The target is a Mop domain-containing protein, or one domain of it: MHVSARNVLKGRVKKINEGSVNTEVIIDVGGAEIVSVITKSSAEELKIEEGGEVYAVIKASNVMLGVDH

The starting antibody Fv, its heavy (H:) and light (L:) chains each numbered sequentially and distinguished by those prefixes from the unprefixed target residues: VH: QVHLVQSGSELKKPGASVKVSCKASGYDIELLVIKWVRQAPGQGLEWMGWIVAVLGKTAYAQGFTGRFVFSLDTSVDTAFLEISSLKTEDTGIYYCATNPGDNDVMIINLLSPMTVWGRGTLVTVSS VL: QSVLTQPPSASGTPGQSVNISCSGSSSNFGKLDIYWYQQLPGTAPKLLIYRNDKRRSGVPDRFSGSKSDTSASLAISGLRSEDEADYYCATTEKENARTLFGGGTKLTVL

This is the structural model for those sequences.
């Protein structure tokens, strides 16, 4: 059984912070930033570049809710 | 690890239709950019277009905007290429391909190259 | 329309080096990222080189890519009989994420 992804956010790569193993990709999605961590090789092979248009995809089960009391 | 498993060879007559399948194992096909590539006998690779279910988007190369239809059935993680009104010049090997990136983190870049390929499906159209 | 042009064939003997060229029809070639695919006889293509000069994991270091503003090249040193294959350069254009393949180069190892 697959859980359909419900959170698709069109954005533009604002910043790429390359590490030795992982790369942090900061995506501007209009009024917010999404931070994604992928492997360095995956970022390079996916052609993730500053200024590039991308889609961040977040499964509904991975969205955590916080509330103020 | 993503694998693309394509359906077997097809022998068809002109005017018939064919539906080639491409099953993704090890990943949700809904999240993949599935690209289709044709290779006529003895010829080079020819990009046909792509489909991405989660974006609700498709694109077809020039020359493939009519009789060629991409679709998906995400319940069985399978992409399809349907070719209607088959012509003898449709004879060739049809590949599906994708770039899954990391399995745990999803960034879709439509410009990404093809890193995982199916074995190809031979479609032969002859009278 | 953009076109990637490759020589139709290339050849060498075991131990030799060969280069396979790839050039574009448009002045925008310098801005393209070039990828190289190997297609062994009877098999699906395999990505060797991405983003002009980066070798995929598991690809022998005798394969290398280079790129200028007007052309790209796949270099194969220390040729082996198993390198006999078709080689395609490719790129993806921003408009409709269109993939262009070169016409392919048939490499024969004599």
């Amino acid at each position: 059984m697959h859980v359909s992804a419900r959170n698709v956010l069109k954005g533009r790569v604002k910043k790429i912070n390359e590490g030795s193993v992982n790369t942090e990709v900061i995506i501007d999605v209009g009024g917010a930033e999404i931070v994604s961590v992928i492997t360095k090789s995956s970022a390079e092979e996916l052609k993730i570049e500053e200024g590039g248009e991308v889609y961040a995809v977040i499964k509904a089960s991975n969205v955590m809710l916080g509330v103020d009391h | 690890q993503v694998h693309l498993v394509q359906s077997g060879s097809e022998l068809k007559k002109p005017g018939a239709s064919v539906k080639v399948s491409c099953k993704a194992s090890g990943y949700d096909i809904e999240l993949l950019v599935i690209k289709w590539v044709r290779q006529a006998p003895g010829q080079g690779l020819e990009w046909m277009g792509w489909i991405v279910a989660v974006l609700g988007k498709t694109a077809y190369a020039q020359g493939f905007t009519g009789r060629f239809v991409f679709s998906l059935d995400t319940s069985v993680d399978t992409a399809f290429l349907e070719i209607s009104s088959l012509k003898t010049e449709d004879t060739g090997i049809y590949y599906c391909a994708t770039n899954p990136g990391d399995n745990d983190v999803m960034i879709i870049n439509l410009l990404s190259p093809m890193t995982v390929w199916g074995r190809g499906t031979l479609v032969t159209v002859s009278s | 329309q953009s076109v990637l042009t490759q020589p139709p064939s290339a050849s060498g003997t075991p131990g030799q080096s060969v280069n396979i060229s790839c050039s574009g029809s448009s002045s925008n070639f310098g801005k393209l990222d070039i990828y190289w695919y190997q297609q062994l006889p009877g098999t699906a293509p395999k990505l060797l080189i991405y983003r002009n000069d980066k070798r995929r994991s598991g690809v022998p270091d005798r394969f290398s890519g280079s790129k200028s503003d007007t052309s790209a090249s796949l270099a194969i040193s220390g040729l082996r009989s198993e390198d006999e294959a078709d080689y395609y350069c490719a790129t993806t254009e921003k408009e409709n994420a269109r993939t262009l393949f070169g016409g392919g180069t048939k490499l024969t190892v004599l």

All structures and binding outcomes here come from computation, not experiment.

The first mutant carries L to I at positions H:31 and H:55, which is predicted to improve binding. H:31 only grazes A5 and V57 in either form. H:I55 stays against Y55 but gives up V8, which H:V54 now covers, and H:K57 comes near the like-charged K10. A slightly refitted hydrophobic patch may explain the gain. Both changes enter the baseline, the best design so far.

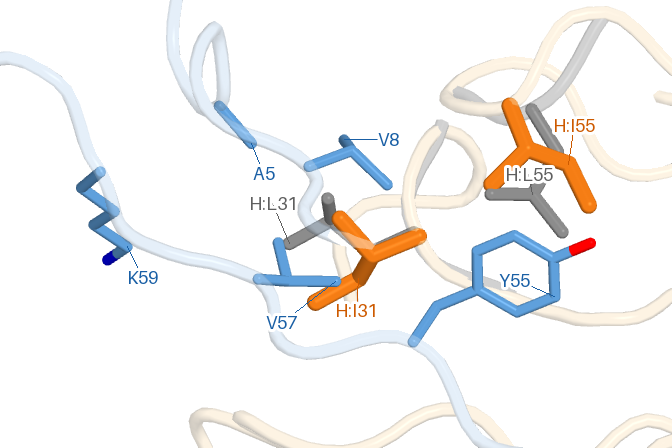
L to I at H:31 and H:55, with old side chains gray, new ones orange and target residues A5, V8, Y55, V57 and K59 blue. Here and below, any dashes link polar atoms that lie close in one sampled model; the text goes by what most predictions agree on, which may be fewer bonds.

In this model, I to T at position H:55 with R to Y at L:56 appears to leave the binder far worse at binding, with no reliable placement on the target. Threonine brings a polar group where isoleucine lay against Y55, and tyrosine cannot reproduce the salt bridge from L:R56 to E45. Either change could be responsible.

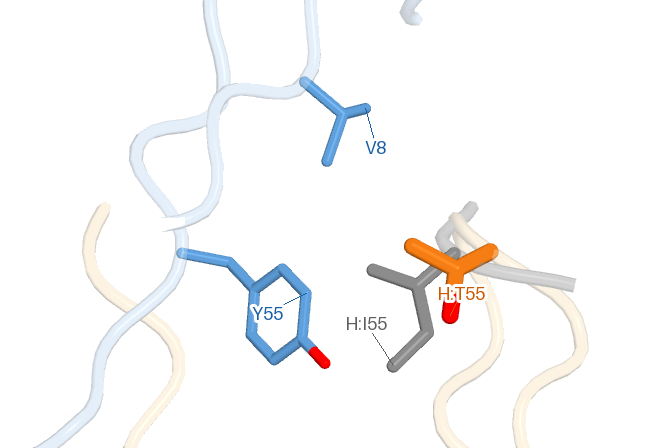
I to T at H:55, with target V8 and Y55.

If I to E at position H:107 and L to Y at H:110 go ahead, the baseline is expected to remain much the better binder. No dependable complex emerges. H:I107 nestles among V25, I27, S36 and V54, a mostly nonpolar pocket where burying a charge is probably costly. The replacement of H:L110, which rests on Y55, may also contribute.

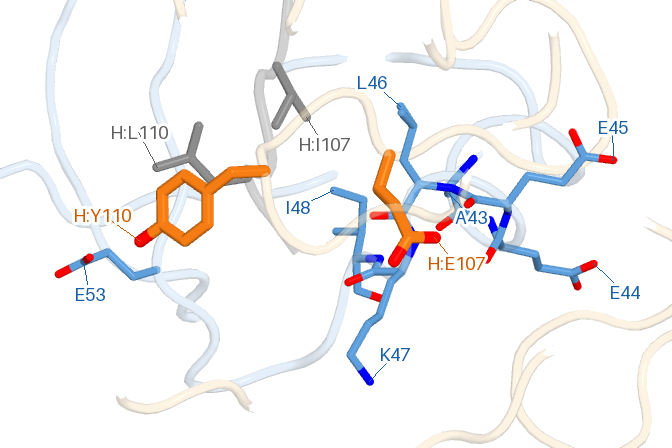
I to E at H:107 and L to Y at H:110, laid onto the baseline's pose, with target residues A43 to I48 and E53.

Next, I to V at position H:107 accompanies R to Y at L:56, and the predicted hold is far looser, again without a trustworthy pose. Valine could leave the pocket underfilled. However, both mutants with L:Y56 have now lost their pose, so the tyrosine is also a suspect.

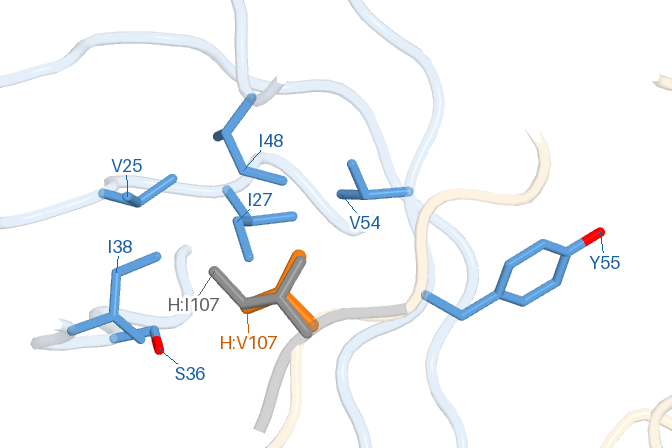
I to V at H:107, with target residues including V25, I27, S36 and V54.

The computed effect of I to M at position H:34 and N to G at H:103 is improved engagement. Neither position touches the target steadily, before or after. Elsewhere, H:V105 meets L46 and H:M106 meets K59, while H:D102 loses its hydrogen bond to the T39 backbone. The benefit seems indirect, perhaps from glycine letting the long CDR-H3 loop settle differently. Both changes are kept.

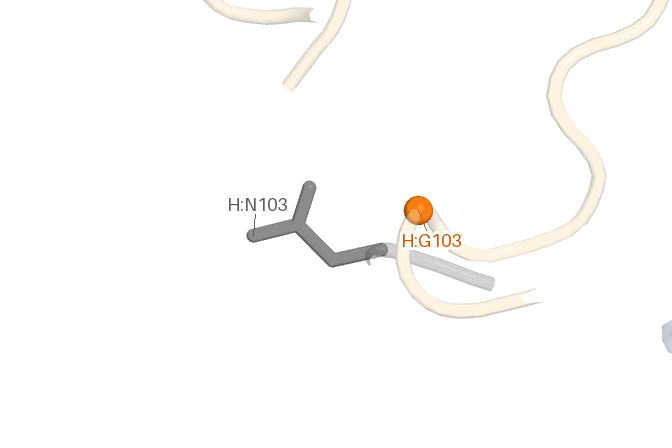
N to G at H:103, with no target residue near enough to draw.

Introduced together, D to K at position H:28 and S to I at H:112 are a major predicted setback, leaving the binder without a credible pose. H:D28 has no lasting contact in this baseline, whereas H:S112 sits against L46. Isoleucine may be too bulky there, though the charge reversal cannot be excluded.

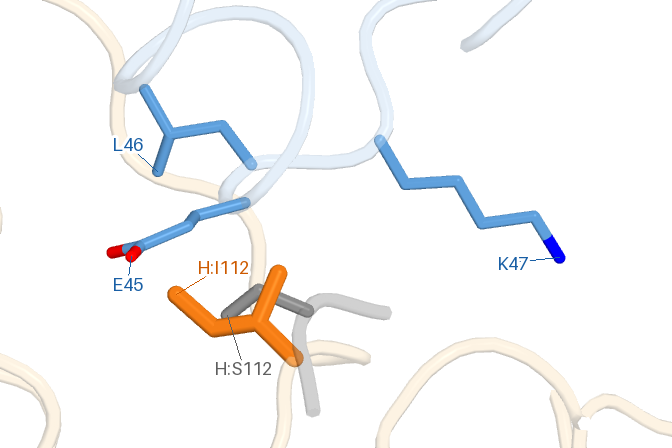
S to I at H:112, with target E45, L46 and K47.

With V to K at position H:54 and R to F at L:51, the binder appears far worse at binding in the model. H:K54 keeps V8, hydrogen-bonds to the A5 backbone and lies against R6, a potentially repulsive neighbour. L:F51 touches E44, K47 and E49 but forfeits arginine's salt bridge to E49. Some CDR-H3 contacts also shift. New contacts apparently do not make up for poorer charge matching.

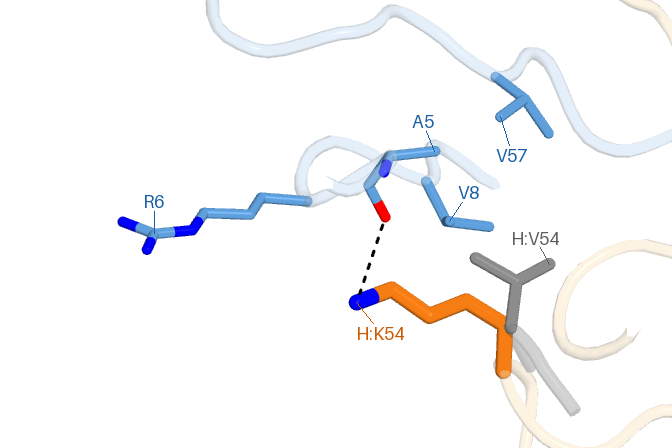
V to K at H:54, with target A5, R6, V8 and V57.

Once N to V at position H:99 and S to A at H:112 are made, the baseline is predicted to be outperformed. Both positions still touch L46, now with nonpolar side chains that plausibly suit leucine better, although the hydrogen bond from H:N99 to the E45 backbone goes. H:V105 leaves L46 and bonds through its backbone to S36, and H:D102 regains the T39 backbone. This pair is carried forward.

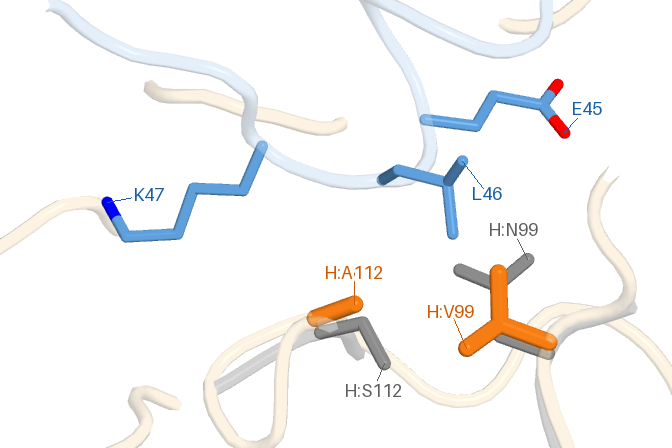
N to V at H:99 and S to A at H:112, with target E45, L46 and K47.

The changes G to N at position H:101 and M to I at H:106 give a tighter predicted hold. H:N101 settles against L46, which glycine only brushed. H:I106 keeps the backbone hydrogen bond with V57 and adds packing against it, while H:V105 reaches I34. Isoleucine's branched shape favors extended backbones, which may suit pairing with this target strand. The mutant becomes the baseline.

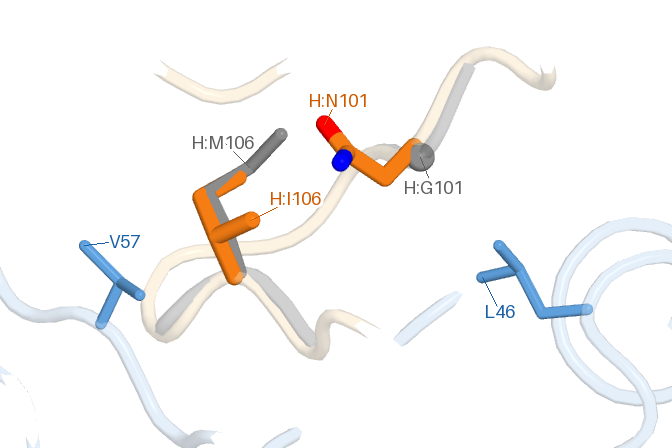
G to N at H:101 and M to I at H:106, with target L46 and V57.

For D to E at position H:104 with N to S at L:28, computed engagement is comparable to the baseline. The longer glutamate hydrogen-bonds to N62, which aspartate scarcely reached, but H:V105 loses I34. L:28 makes no steady contact either way. Gain and loss may cancel, and neither change is kept.

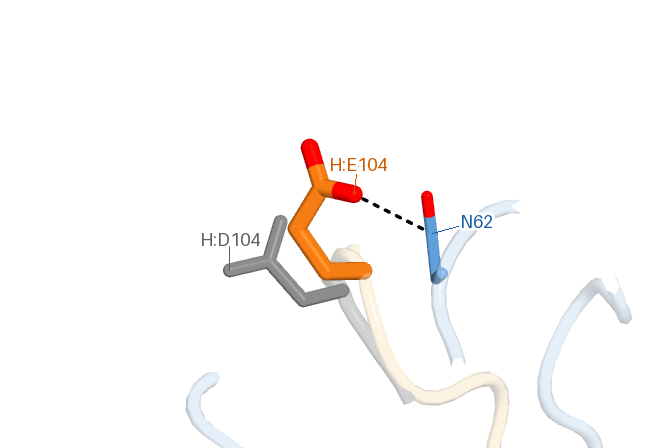
D to E at H:104, with target N62.

In this binder, I to Y at position H:106 with Y to R at L:50 is predicted to be neutral. H:Y106 retains the backbone bond to V57 but loses the packing. L:R50, in the framework, gains a salt bridge to E44 and gives up tyrosine's contact with E45. Better charge pairing may offset lost packing, and the baseline stands.

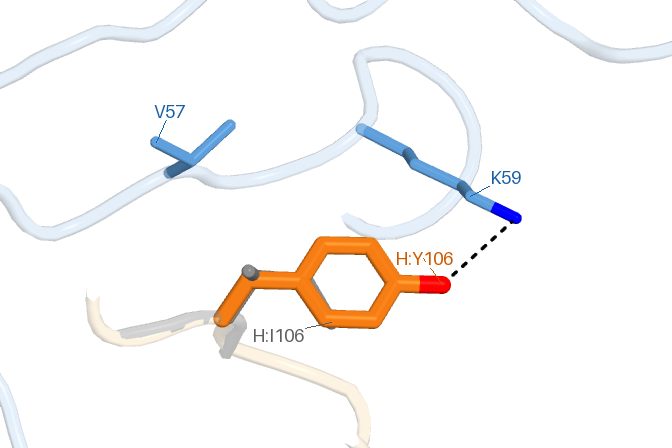
I to Y at H:106, with target V57 and K59.

Modelled with T to Q at position H:58 and D to T at L:53, the binder seems no better or worse at binding. Although both lie in CDRs, neither engages the target steadily in either form, which fits the outcome. They are left behind.

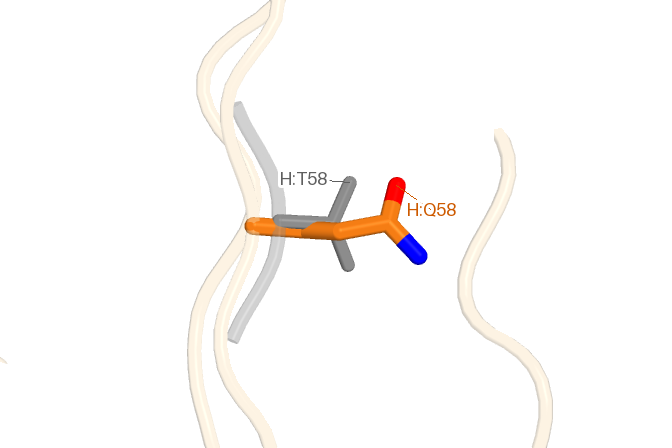
T to Q at H:58, with no target residue within drawing range.

If D to S at position H:102 and V to I at H:105 are made, the baseline is expected to stay the better binder. H:D102 hydrogen-bonds to T39 and S42, whereas the shorter serine merely skims I38 and S42. H:I105 keeps I34, S36 and I58 but loses A56. The missing hydrogen bonds are a likely cost, though the changes are not separated.

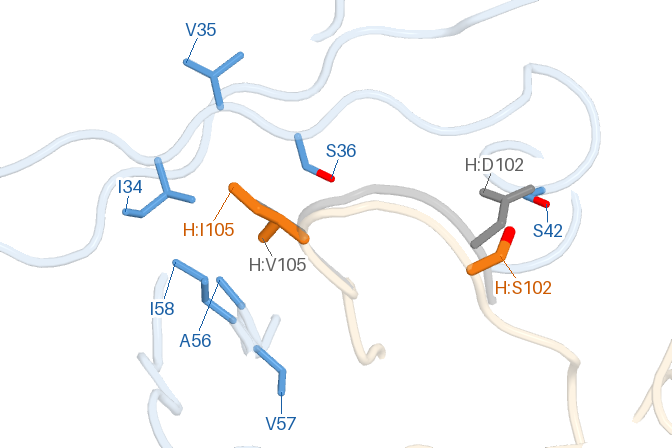
D to S at H:102 and V to I at H:105, with target residues including I34, S36, S42, A56 and I58.

Combining P to F at position H:100 with A to V at H:112 loosens the predicted hold. Contacts do not explain this: H:100 still grazes L46 and H:112 still presses against it. Losing proline may unsettle the loop, or valine may crowd H:112, as suspected for isoleucine.

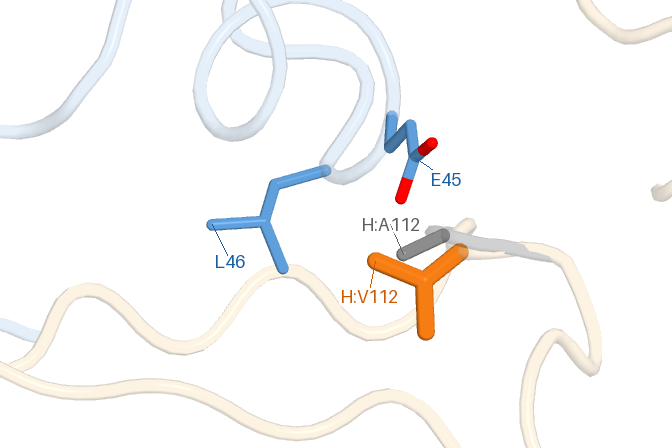
A to V at H:112, with target E45 and L46.

Under V to Q at position H:105 and I to F at H:106, computed engagement falls sharply. Polar H:Q105 abandons valine's site among I34, S36, A56 and I58, along with the backbone bond to S36, and bonds to the V37 backbone instead. H:F106 keeps V57 and adds K59, but H:N101 loses L46 and H:D102 loses the T39 backbone. The vacated hydrophobic site seems the likelier cause.

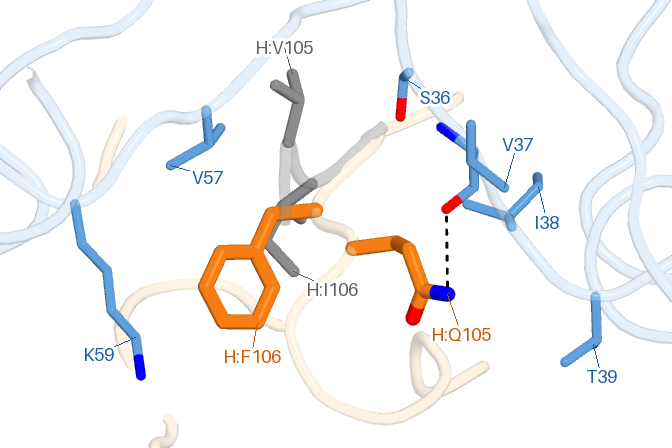
V to Q at H:105 and I to F at H:106, the old binder laid onto the new pose, with target S36 to T39, V57 and K59.

Together, D to N at position H:104 and I to L at H:106 are a large predicted setback. H:N104 forms hydrogen bonds with V37, which aspartate hardly touched. H:L106 keeps the backbone bond to V57 but loses the packing. Since the neutral H:Y106 mutant lost that packing too, the contacts do not readily explain so large a drop.

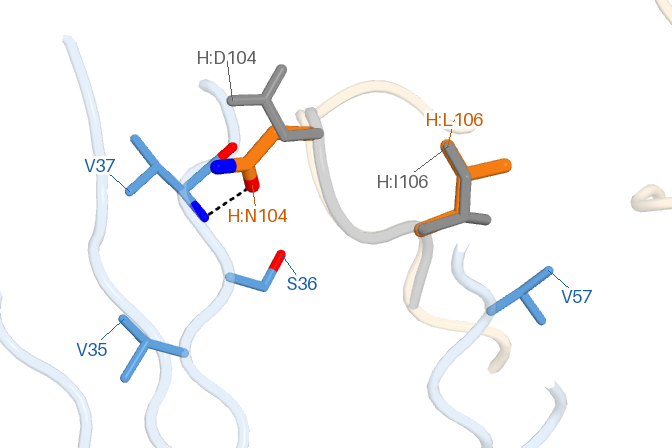
D to N at H:104 and I to L at H:106, with target V35, S36, V37 and V57.

In the model, N to D at position H:101 with R to N at L:51 leaves the binder much worse at binding. H:D101 still touches L46, but puts a negative charge against a nonpolar residue on an acidic helix. L:N51 loses the salt bridge to E49 and only brushes E44 and K47. Both changes plausibly worsen the electrostatic fit.

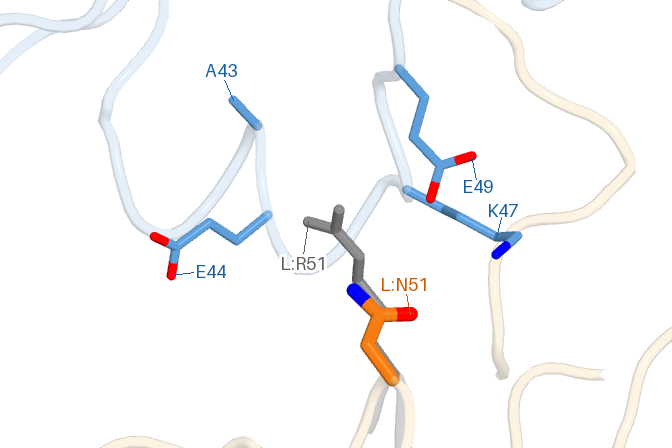
R to N at L:51, with target A43, E44, K47 and E49.

With I to V at position H:55 and R to G at L:56, the baseline is predicted to be matched, and it stays. H:V55 still rests on Y55. The salt bridge to E45 disappears, while H:V99 gains contact with E45 and H:L110 with Y55. That bridge therefore looks dispensable here, suggesting that the earlier L:Y56 mutants suffered from tyrosine itself or from their partner changes.

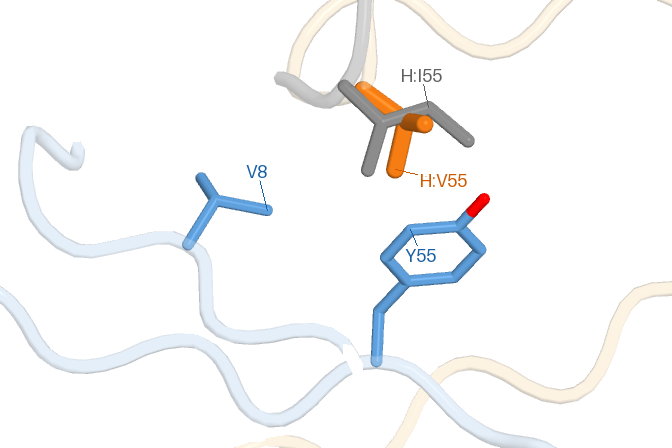
I to V at H:55, with target V8 and Y55.

The best design carries H:I31, H:M34, H:I55, H:V99, H:N101, H:G103, H:I106 and H:A112, and is predicted to bind far better than the start, with a confidently modelled interface: VH: QVHLVQSGSELKKPGASVKVSCKASGYDIEILVMKWVRQAPGQGLEWMGWIVAVIGKTAYAQGFTGRFVFSLDTSVDTAFLEISSLKTEDTGIYYCATVPNDGDVIIINLLAPMTVWGRGTLVTVSS VL: QSVLTQPPSASGTPGQSVNISCSGSSSNFGKLDIYWYQQLPGTAPKLLIYRNDKRRSGVPDRFSGSKSDTSASLAISGLRSEDEADYYCATTEKENARTLFGGGTKLTVL

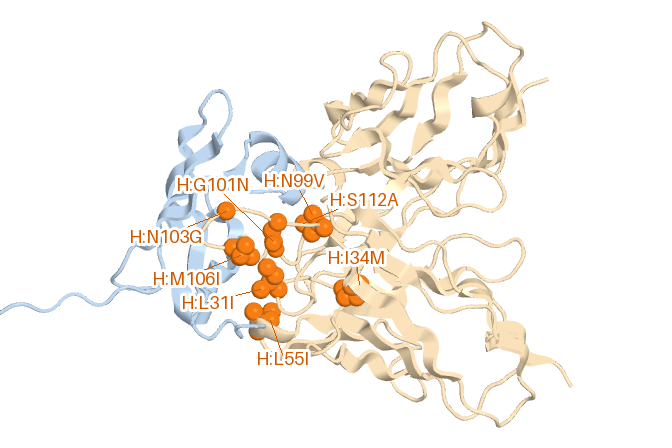
The final complex, with the target pale blue, the binder pale orange and side chains that differ from the start as orange spheres.

The predictions favor a binder built around CDR-H3, with the backbones of H:106 and H:108 pairing with V57 and Y55. Branched hydrophobic side chains suit this stretch: valine at H:105 against I34, A56 and I58, isoleucine at H:106 and H:108 against V57, and isoleucine at H:107 in the pocket lined by V25, I27 and V54. L46 is best met by uncharged H:V99 and H:N101 and a small H:A112, and Y55 by isoleucine or valine at H:55.

Around this core, the favored polar partners are H:D102 for T39 and S42, H:N109 for the backbone of L46 and K47, L:D33 for K47 and L:R51 for E49. Because the changes came in pairs, individual blame remains an inference. Still, the predictions argue against polar or charged side chains at H:105 and H:107, bulk at H:112, tyrosine at L:56, lysine at H:54, and giving up H:D102 or L:R51.